Minibinder designs against a Rhodocyclus pyridoxamine 5'-phosphate oxidase family protein

The target was a pyridoxamine 5'-phosphate oxidase family protein from Rhodocyclus.

Target sequence: MAKYTLAAEIRELLNRADSVKTLALLAEDGSPYVIFAPGLHVDDDGRLVYPEAFEHSQLNALLVRAVWFKRPLTVALLAADGRSFQIAATPYKAVISGPLFEHYYRQKQQADAAFSLSTVWLIDALSVSETSDPVRGPASETGRMPLLHLDRIARPASN

Starting binder sequence: SLEEIAEKLLEIYKELVKEYGDPEEVKVSIENGDITAKAEGEDGDVYHRLSAKDALEIIEEAQ

Predicted starting complex, target first:
Amino acid sequence: MAKYTLAAEIRELLNRADSVKTLALLAEDGSPYVIFAPGLHVDDDGRLVYPEAFEHSQLNALLVRAVWFKRPLTVALLAADGRSFQIAATPYKAVISGPLFEHYYRQKQQADAAFSLSTVWLIDALSVSETSDPVRGPASETGRMPLLHLDRIARPASN
Amino acid sequence: SLEEIAEKLLEIYKELVKEYGDPEEVKVSIENGDITAKAEGEDGDVYHRLSAKDALEIIEEAQ
Repeated sequence: MAKYTLAAEIRELLNRADSVKTLALLAEDGSPYVIFAPGLHVDDDGRLVYPEAFEHSQLNALLVRAVWFKRPLTVALLAADGRSFQIAATPYKAVISGPLFEHYYRQKQQADAAFSLSTVWLIDALSVSETSDPVRGPASETGRMPLLHLDRIARPASN
Repeated sequence: SLEEIAEKLLEIYKELVKEYGDPEEVKVSIENGDITAKAEGEDGDVYHRLSAKDALEIIEEAQ
């Protein structure tokens, strides 16, 4: 089975400290749940990794449910250069002990002696799409904006 | 009962863990009224704790 692999550029952007990263999931009531995830990164094996500090956080609970219900999540990535991307993904492992957990435990311990680590989440990327407008220029703004100006409250075209 | 729920969850969990690797051991147990699913694997122990309510929802959707 061919597994989707994040392109090298996306992996590099995810790992930059100046990139903004979010996780978006559906809450139990069907509303969107969105949280900034600065610890989200790609490891040397190309896996999306999120170190969760608190077992009882709402995010942790939603990730557990997403594994069991096979629900997707979305990563929004905003690079420092203004490009943005949407990464469709699904969590698949909640690692709580062993060599991988110890690796992140020691990393956080070195950064903050009062740190917490409950769970190391492994997440499979499924696809990536760029959501930013084309590079800045007169044509790029008008080419993207005419329908938005006419549809000021309407949903953007997609798919 | 919780025991019946745990048995059904074990079957569902076995299928889930196949998708991300073959853990050496898969267990589902009951602790303080919660259901814990655990697997041992190459990256370490994987573990999920579920309320009885969440477990029932998972079983219902899997059918």

All structures and binding outcomes described here were computed, and none was measured.

1. The first mutant changed binder aspartate 45 to valine, tyrosine 47 to leucine and leucine 50 to tyrosine, all in strand 3. Asp45 had hydrogen-bonded to target Ile96 and Ser97, Tyr47 had paired with the Ala94 backbone and touched Ile96, and Leu50 had rested on Trp68. Predicted affinity fell sharply from that of the parent sequence, the best design so far. No reliable bound structure emerged, possibly because the strand's fit against the target was disturbed.

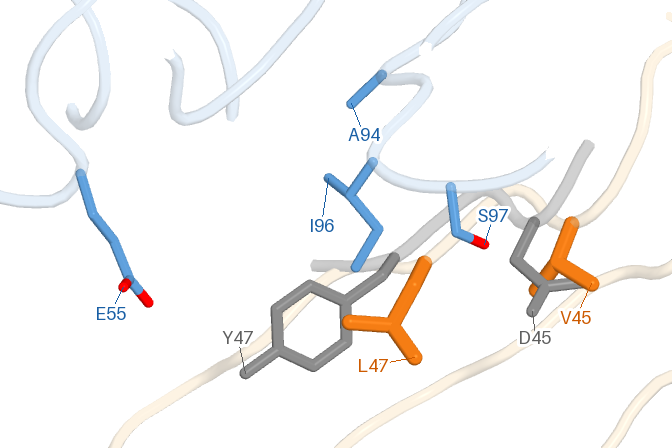
Aspartate 45 to valine and tyrosine 47 to leucine near target Glu55, Ala94, Ile96 and Ser97, with old side chains gray, new ones orange and target residues blue. Dashes in these pictures mark polar contacts in a single prediction; a bond that most other predictions lack is treated as absent in the text.

2. Binder tyrosine 13 was changed to methionine, histidine 48 to leucine and glutamate 57 to histidine. Tyr13 had touched target Trp68, His48 had sat against Val64, Trp68 and Ala94, and Glu57 had touched Phe69 and formed a salt bridge with Arg65. Modelled binding was much weaker than for the parent sequence. The binder could not be placed with confidence, and losing either ring or the charge could have contributed.

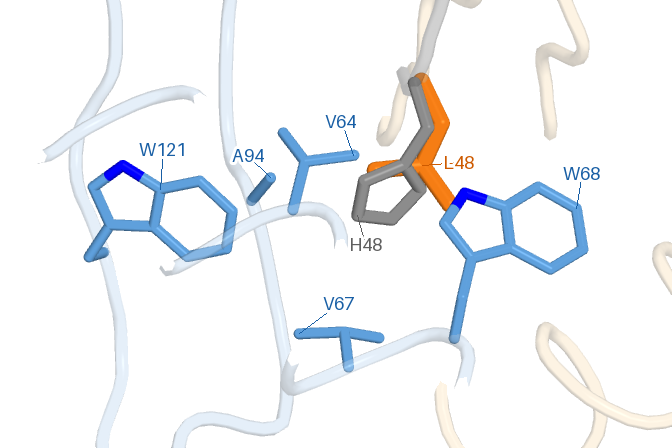
Histidine 48 to leucine, with target Val64, Val67, Trp68, Ala94 and Trp121.

3. This mutant changed binder tyrosine 20 to histidine and alanine 37 to lysine. Tyr20 in helix 1 had lain against target Tyr92 and Lys93, and Ala37 in strand 2 against Trp68. The changes were predicted to leave the binder far less able to bind. Its position became uncertain. A long, charged lysine may fit poorly beside Trp68, though it was not tested alone.

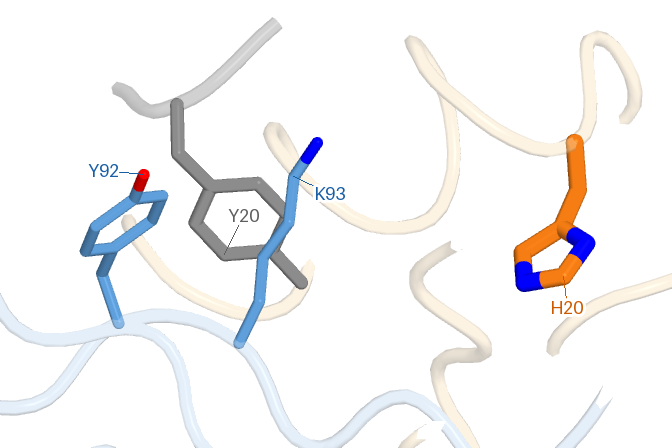
Tyrosine 20 to histidine beside target Tyr92 and Lys93, with the mutant laid onto the earlier design's pose.

4. Binder valine 46, which touched target Lys93 and Ala94 from strand 3, was changed to isoleucine. Relative to the parent sequence, the computed interaction was neither stronger nor weaker. The slightly larger side chain met the same two residues, and the change was not kept.

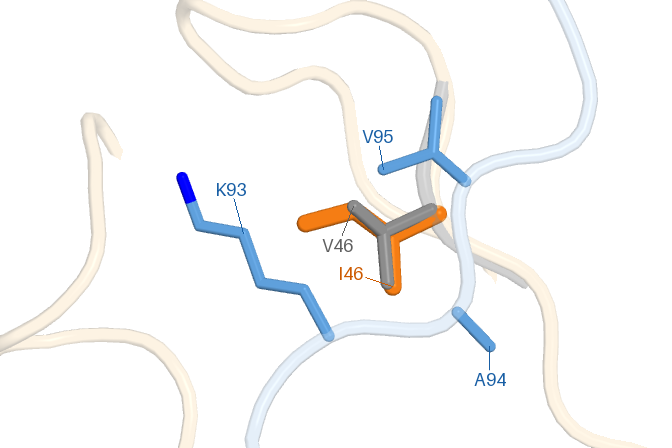
Valine 46 to isoleucine, with target Lys93, Ala94 and Val95.

5. Binder aspartate 54 in helix 2 was changed to asparagine. Asp54 had formed a salt bridge with target Arg65 while lying near the like-charged Glu28. The mutant was predicted to be a much weaker binder than the parent sequence, and it had no dependable bound position. Asparagine is similar in shape but neutral, so attraction to Arg65 probably mattered more than repulsion from Glu28.

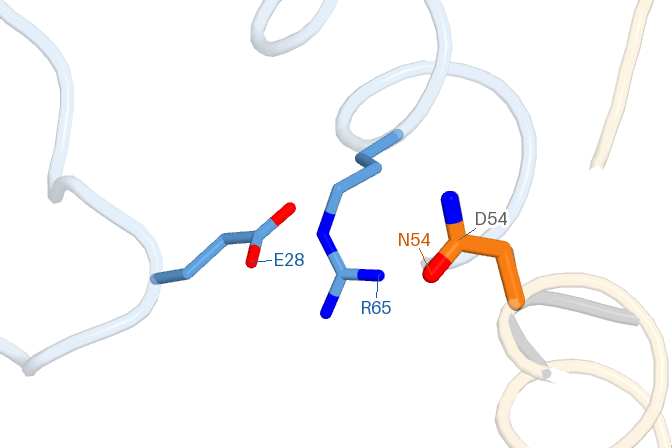
Aspartate 54 to asparagine near target Glu28 and Arg65, with the mutant laid onto the earlier design's pose.

6. Binder lysine 8 was changed to glutamate, tyrosine 20 to glycine and histidine 48 to valine. Lys8 had made no steady contact, whereas Tyr20 had touched target Tyr92 and Lys93, and His48 had touched Val64, Trp68 and Ala94. Predicted affinity decreased greatly. The modelled complex was unreliable, plausibly because two interface rings were gone and glycine tends to destabilize helices.

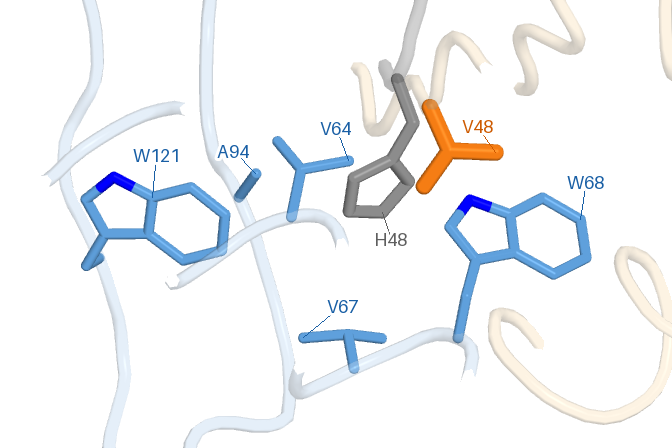
Histidine 48 to valine, with target Val64, Val67, Trp68, Ala94 and Trp121.

7. This mutant changed binder lysine 38 to arginine and tyrosine 47 to phenylalanine. Lys38 in strand 2 had no lasting target contact, while Tyr47 had paired with the target's Ala94 backbone and touched Ile96. With both changes in place, modelled binding was much stronger, and the mutant became the parent sequence. Phe47 kept both contacts, and Arg38 grazed Ile96. Binder Leu16 shifted from target Lys70 to Val67, and binder His48 gained contact with Val67 and a hydrogen bond to Trp68. Dropping the hydroxyl may have suited the nonpolar Ile96, but the two changes were not separated.

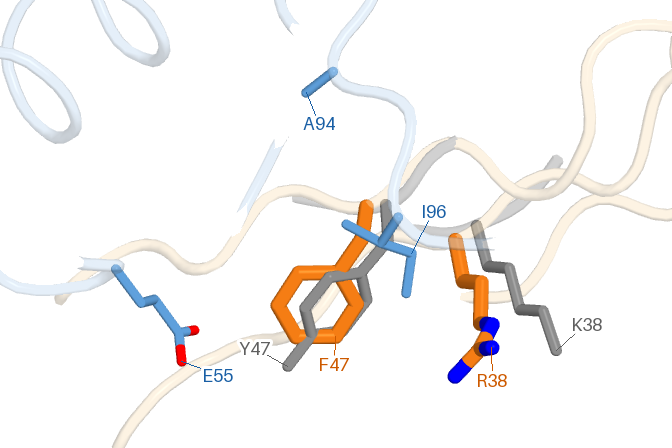
Tyrosine 47 to phenylalanine and lysine 38 to arginine, with target Glu55, Ala94 and Ile96.

8. Binder tyrosine 13, which lay against target Trp68 from helix 1, was changed to isoleucine. This was expected to leave the binder far less able to bind than the parent sequence. No trustworthy bound arrangement was found. A branched aliphatic side chain probably could not replace a flat ring against the tryptophan.

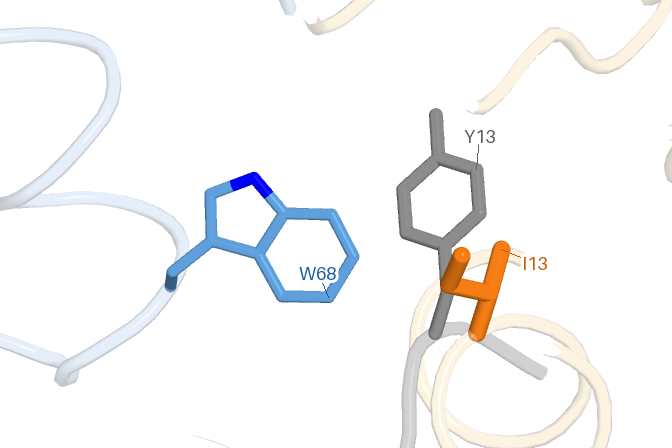
Tyrosine 13 to isoleucine beside target Trp68.

9. Binder valine 46 to isoleucine was tried again, now alongside Arg38 and Phe47. Val46 had still touched target Lys93 and Ala94. The change made the predicted interaction stronger and was carried into the parent sequence. Ile46 touched only Lys93, so the contacts did not explain the gain. Comparison with mutant 4 suggested that the effect depended on the surrounding residues.

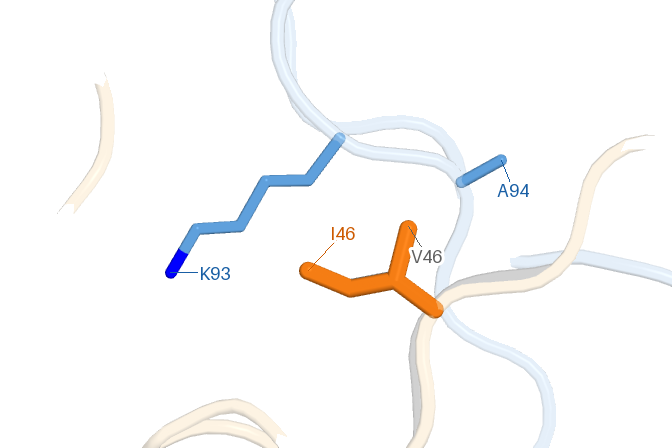
Valine 46 to isoleucine, with target Lys93 and Ala94.

10. Binder leucine 9 was changed to valine and tyrosine 20 to leucine, both in helix 1. Leu9 had touched target Trp68, and Tyr20 had touched Tyr92 and Lys93. The mutant was computed to be a much weaker binder than the parent sequence. Both replacements kept those partners, but binder Leu50 lost target Val64. The smaller side chains may have loosened the packing.

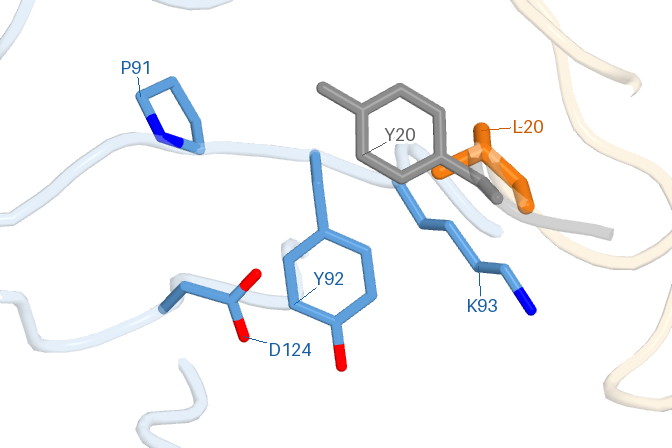
Tyrosine 20 to leucine, with target Pro91, Tyr92, Lys93 and Asp124.

11. Binder threonine 36, a strand 2 residue without a steady target contact, was changed to lysine. Predicted affinity decreased from that of the parent sequence. Lys36 also stayed clear of the target, while binder Arg49 gained target His56 and binder Asp45 lost a hydrogen bond to Ser97. The effect was presumably indirect, perhaps because threonine favors strands more than lysine does.

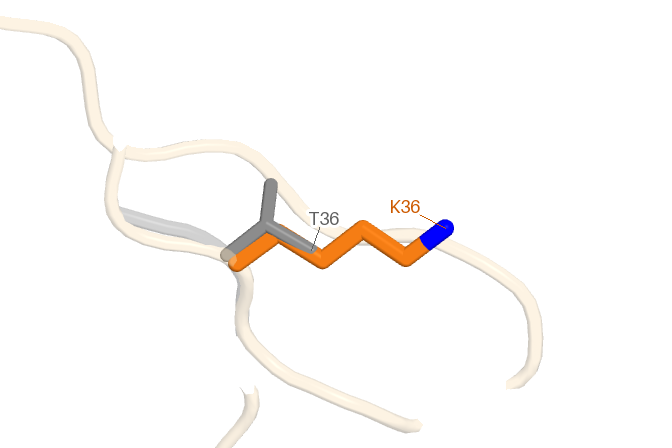
Threonine 36 to lysine, with no target residue close enough to be drawn.

12. This mutant changed binder phenylalanine 47 to methionine and leucine 50 to isoleucine. Phe47 had met target Ala94 and Ile96, and Leu50 had touched Val64 and Trp68. Modelled binding was much weaker than for the parent sequence. Met47 kept its partners, but Ile50 retained only Trp68. Binder His48 also lost Val64, Leu16 moved from Val67 back to Lys70, and the Asp45 backbone lost its hydrogen bond to Ser97. New contacts with Ala94 apparently did not compensate.

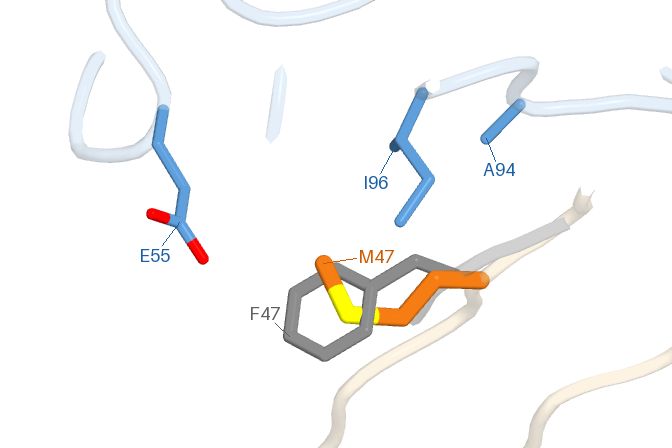
Phenylalanine 47 to methionine, with target Glu55, Ala94 and Ile96.

13. Binder leucine 9, which touched target Trp68, was changed to valine on its own. The mutant was predicted to be far less able to bind. Val9 still reached Trp68, but binder Leu50 again lost target Val64, and binder Asp54 no longer nestled against Arg65. Valine is shorter and less suited to helices, which may have unsettled the packing. This change alone could account for the outcome of mutant 10.

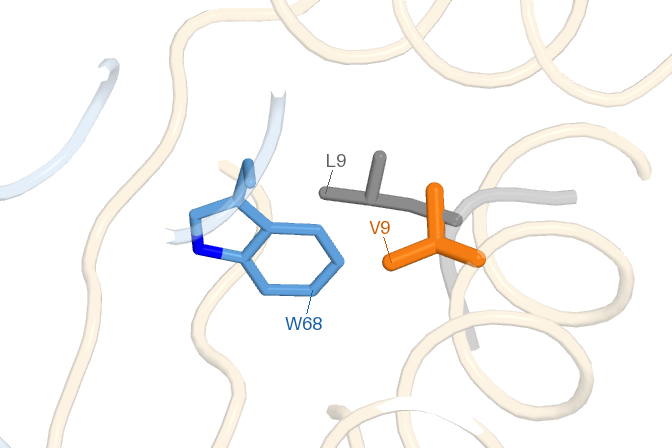
Leucine 9 to valine beside target Trp68.

14. Binder glutamate 40 was changed to isoleucine and phenylalanine 47 to methionine. Glu40 in strand 2 had no stable target contact, and Phe47 had met target Ala94 and Ile96. Relative to the parent sequence, the computed interaction was much weaker. The contacts were unchanged and offered no explanation, although flexible methionine may cover Ile96 less well than a ring.

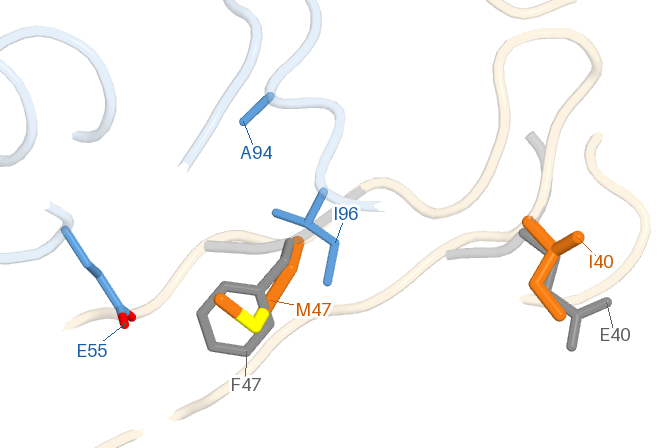
Phenylalanine 47 to methionine and glutamate 40 to isoleucine, with target Glu55, Ala94 and Ile96.

15. This mutant combined binder tyrosine 20 to leucine with phenylalanine 47 to methionine. Tyr20 had touched target Tyr92 and Lys93, and Phe47 had met Ala94 and Ile96. It was predicted to be a weaker binder than the parent sequence. Both replacements kept their partners, and binder Ile46 gained target Ala94 and Val95. Binder His48 reached Trp121 but lost its hydrogen bond to Trp68, which may have outweighed the added contacts.

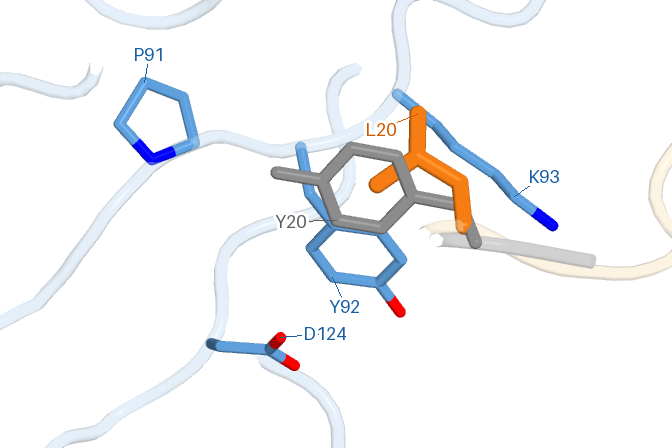
Tyrosine 20 to leucine, with target Pro91, Tyr92, Lys93 and Asp124.

16. Binder isoleucine 5 was changed to valine, isoleucine 12 to leucine and tyrosine 13 to phenylalanine, all in helix 1. Ile5 had no steady target contact, and the other two had touched target Trp68. Predicted affinity increased, and the mutant became the parent sequence. Leu12 and Phe13 stayed against Trp68. Binder Asp45, Phe47 and Arg49 gained side contacts with target Ile96, Glu55 and His56 respectively, while Ala37 lost Trp68 and Asp45 lost a hydrogen bond to Ser97. The nonpolar cluster may have fitted Trp68 better with its ring at position 13 preserved, but no single change could be credited.

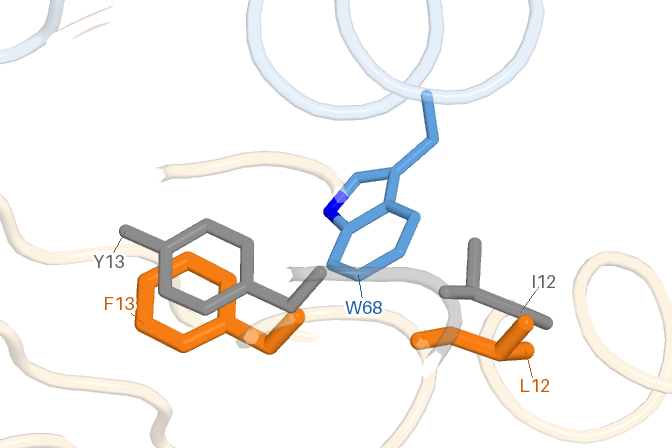
Isoleucine 12 to leucine and tyrosine 13 to phenylalanine beside target Trp68.

Mutant 16 was the best design overall, with a confidently modelled interface and predicted binding far stronger than at the start. It carried Val5, Leu12, Phe13, Arg38, Ile46 and Phe47.

Final binder sequence: SLEEVAEKLLELFKELVKEYGDPEEVKVSIENGDITARAEGEDGDIFHRLSAKDALEIIEEAQ

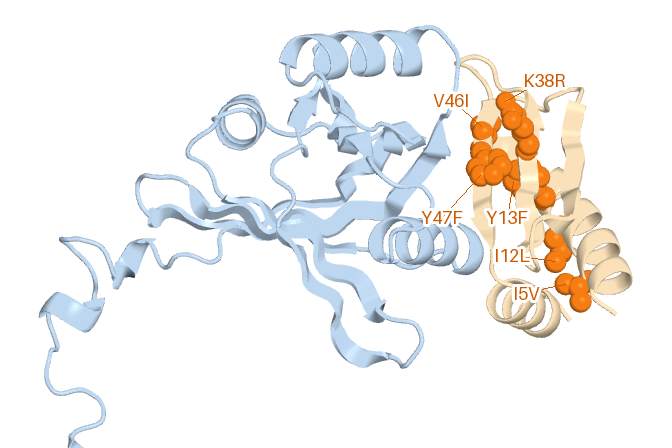
The whole final complex, with the target pale blue, the binder pale orange and side chains that differ from the start as orange spheres.

The predictions favored a largely nonpolar pocket around target Trp68 and its neighbors Val64, Val67 and Phe69, built from binder Leu9, Leu12, Phe13, Leu16, His48, Leu50 and Ile58. Position 9 preferred leucine to valine, position 13 appeared to need an aromatic ring, and His48 supplied a hydrogen bond to Trp68. They also favored pairing strand 3 with the backbone of target Ala94 and Ile96 through binder Phe47 and Asp45, with Ile46 and Tyr20 against Lys93. Around these patches, binder Asp43, Arg49 and Lys53 formed salt bridges with target Lys93, Glu55 and Glu28 respectively, and Asp54 and Glu57 both paired with Arg65.

The clearest changes to avoid, each predicted to weaken binding on its own, were valine at binder position 9, isoleucine at 13, lysine at 36 and neutral asparagine at 54. Replacing Tyr20, His48 or Leu50, or removing the ring at 47, was also disfavored, although these were only tested together with other changes.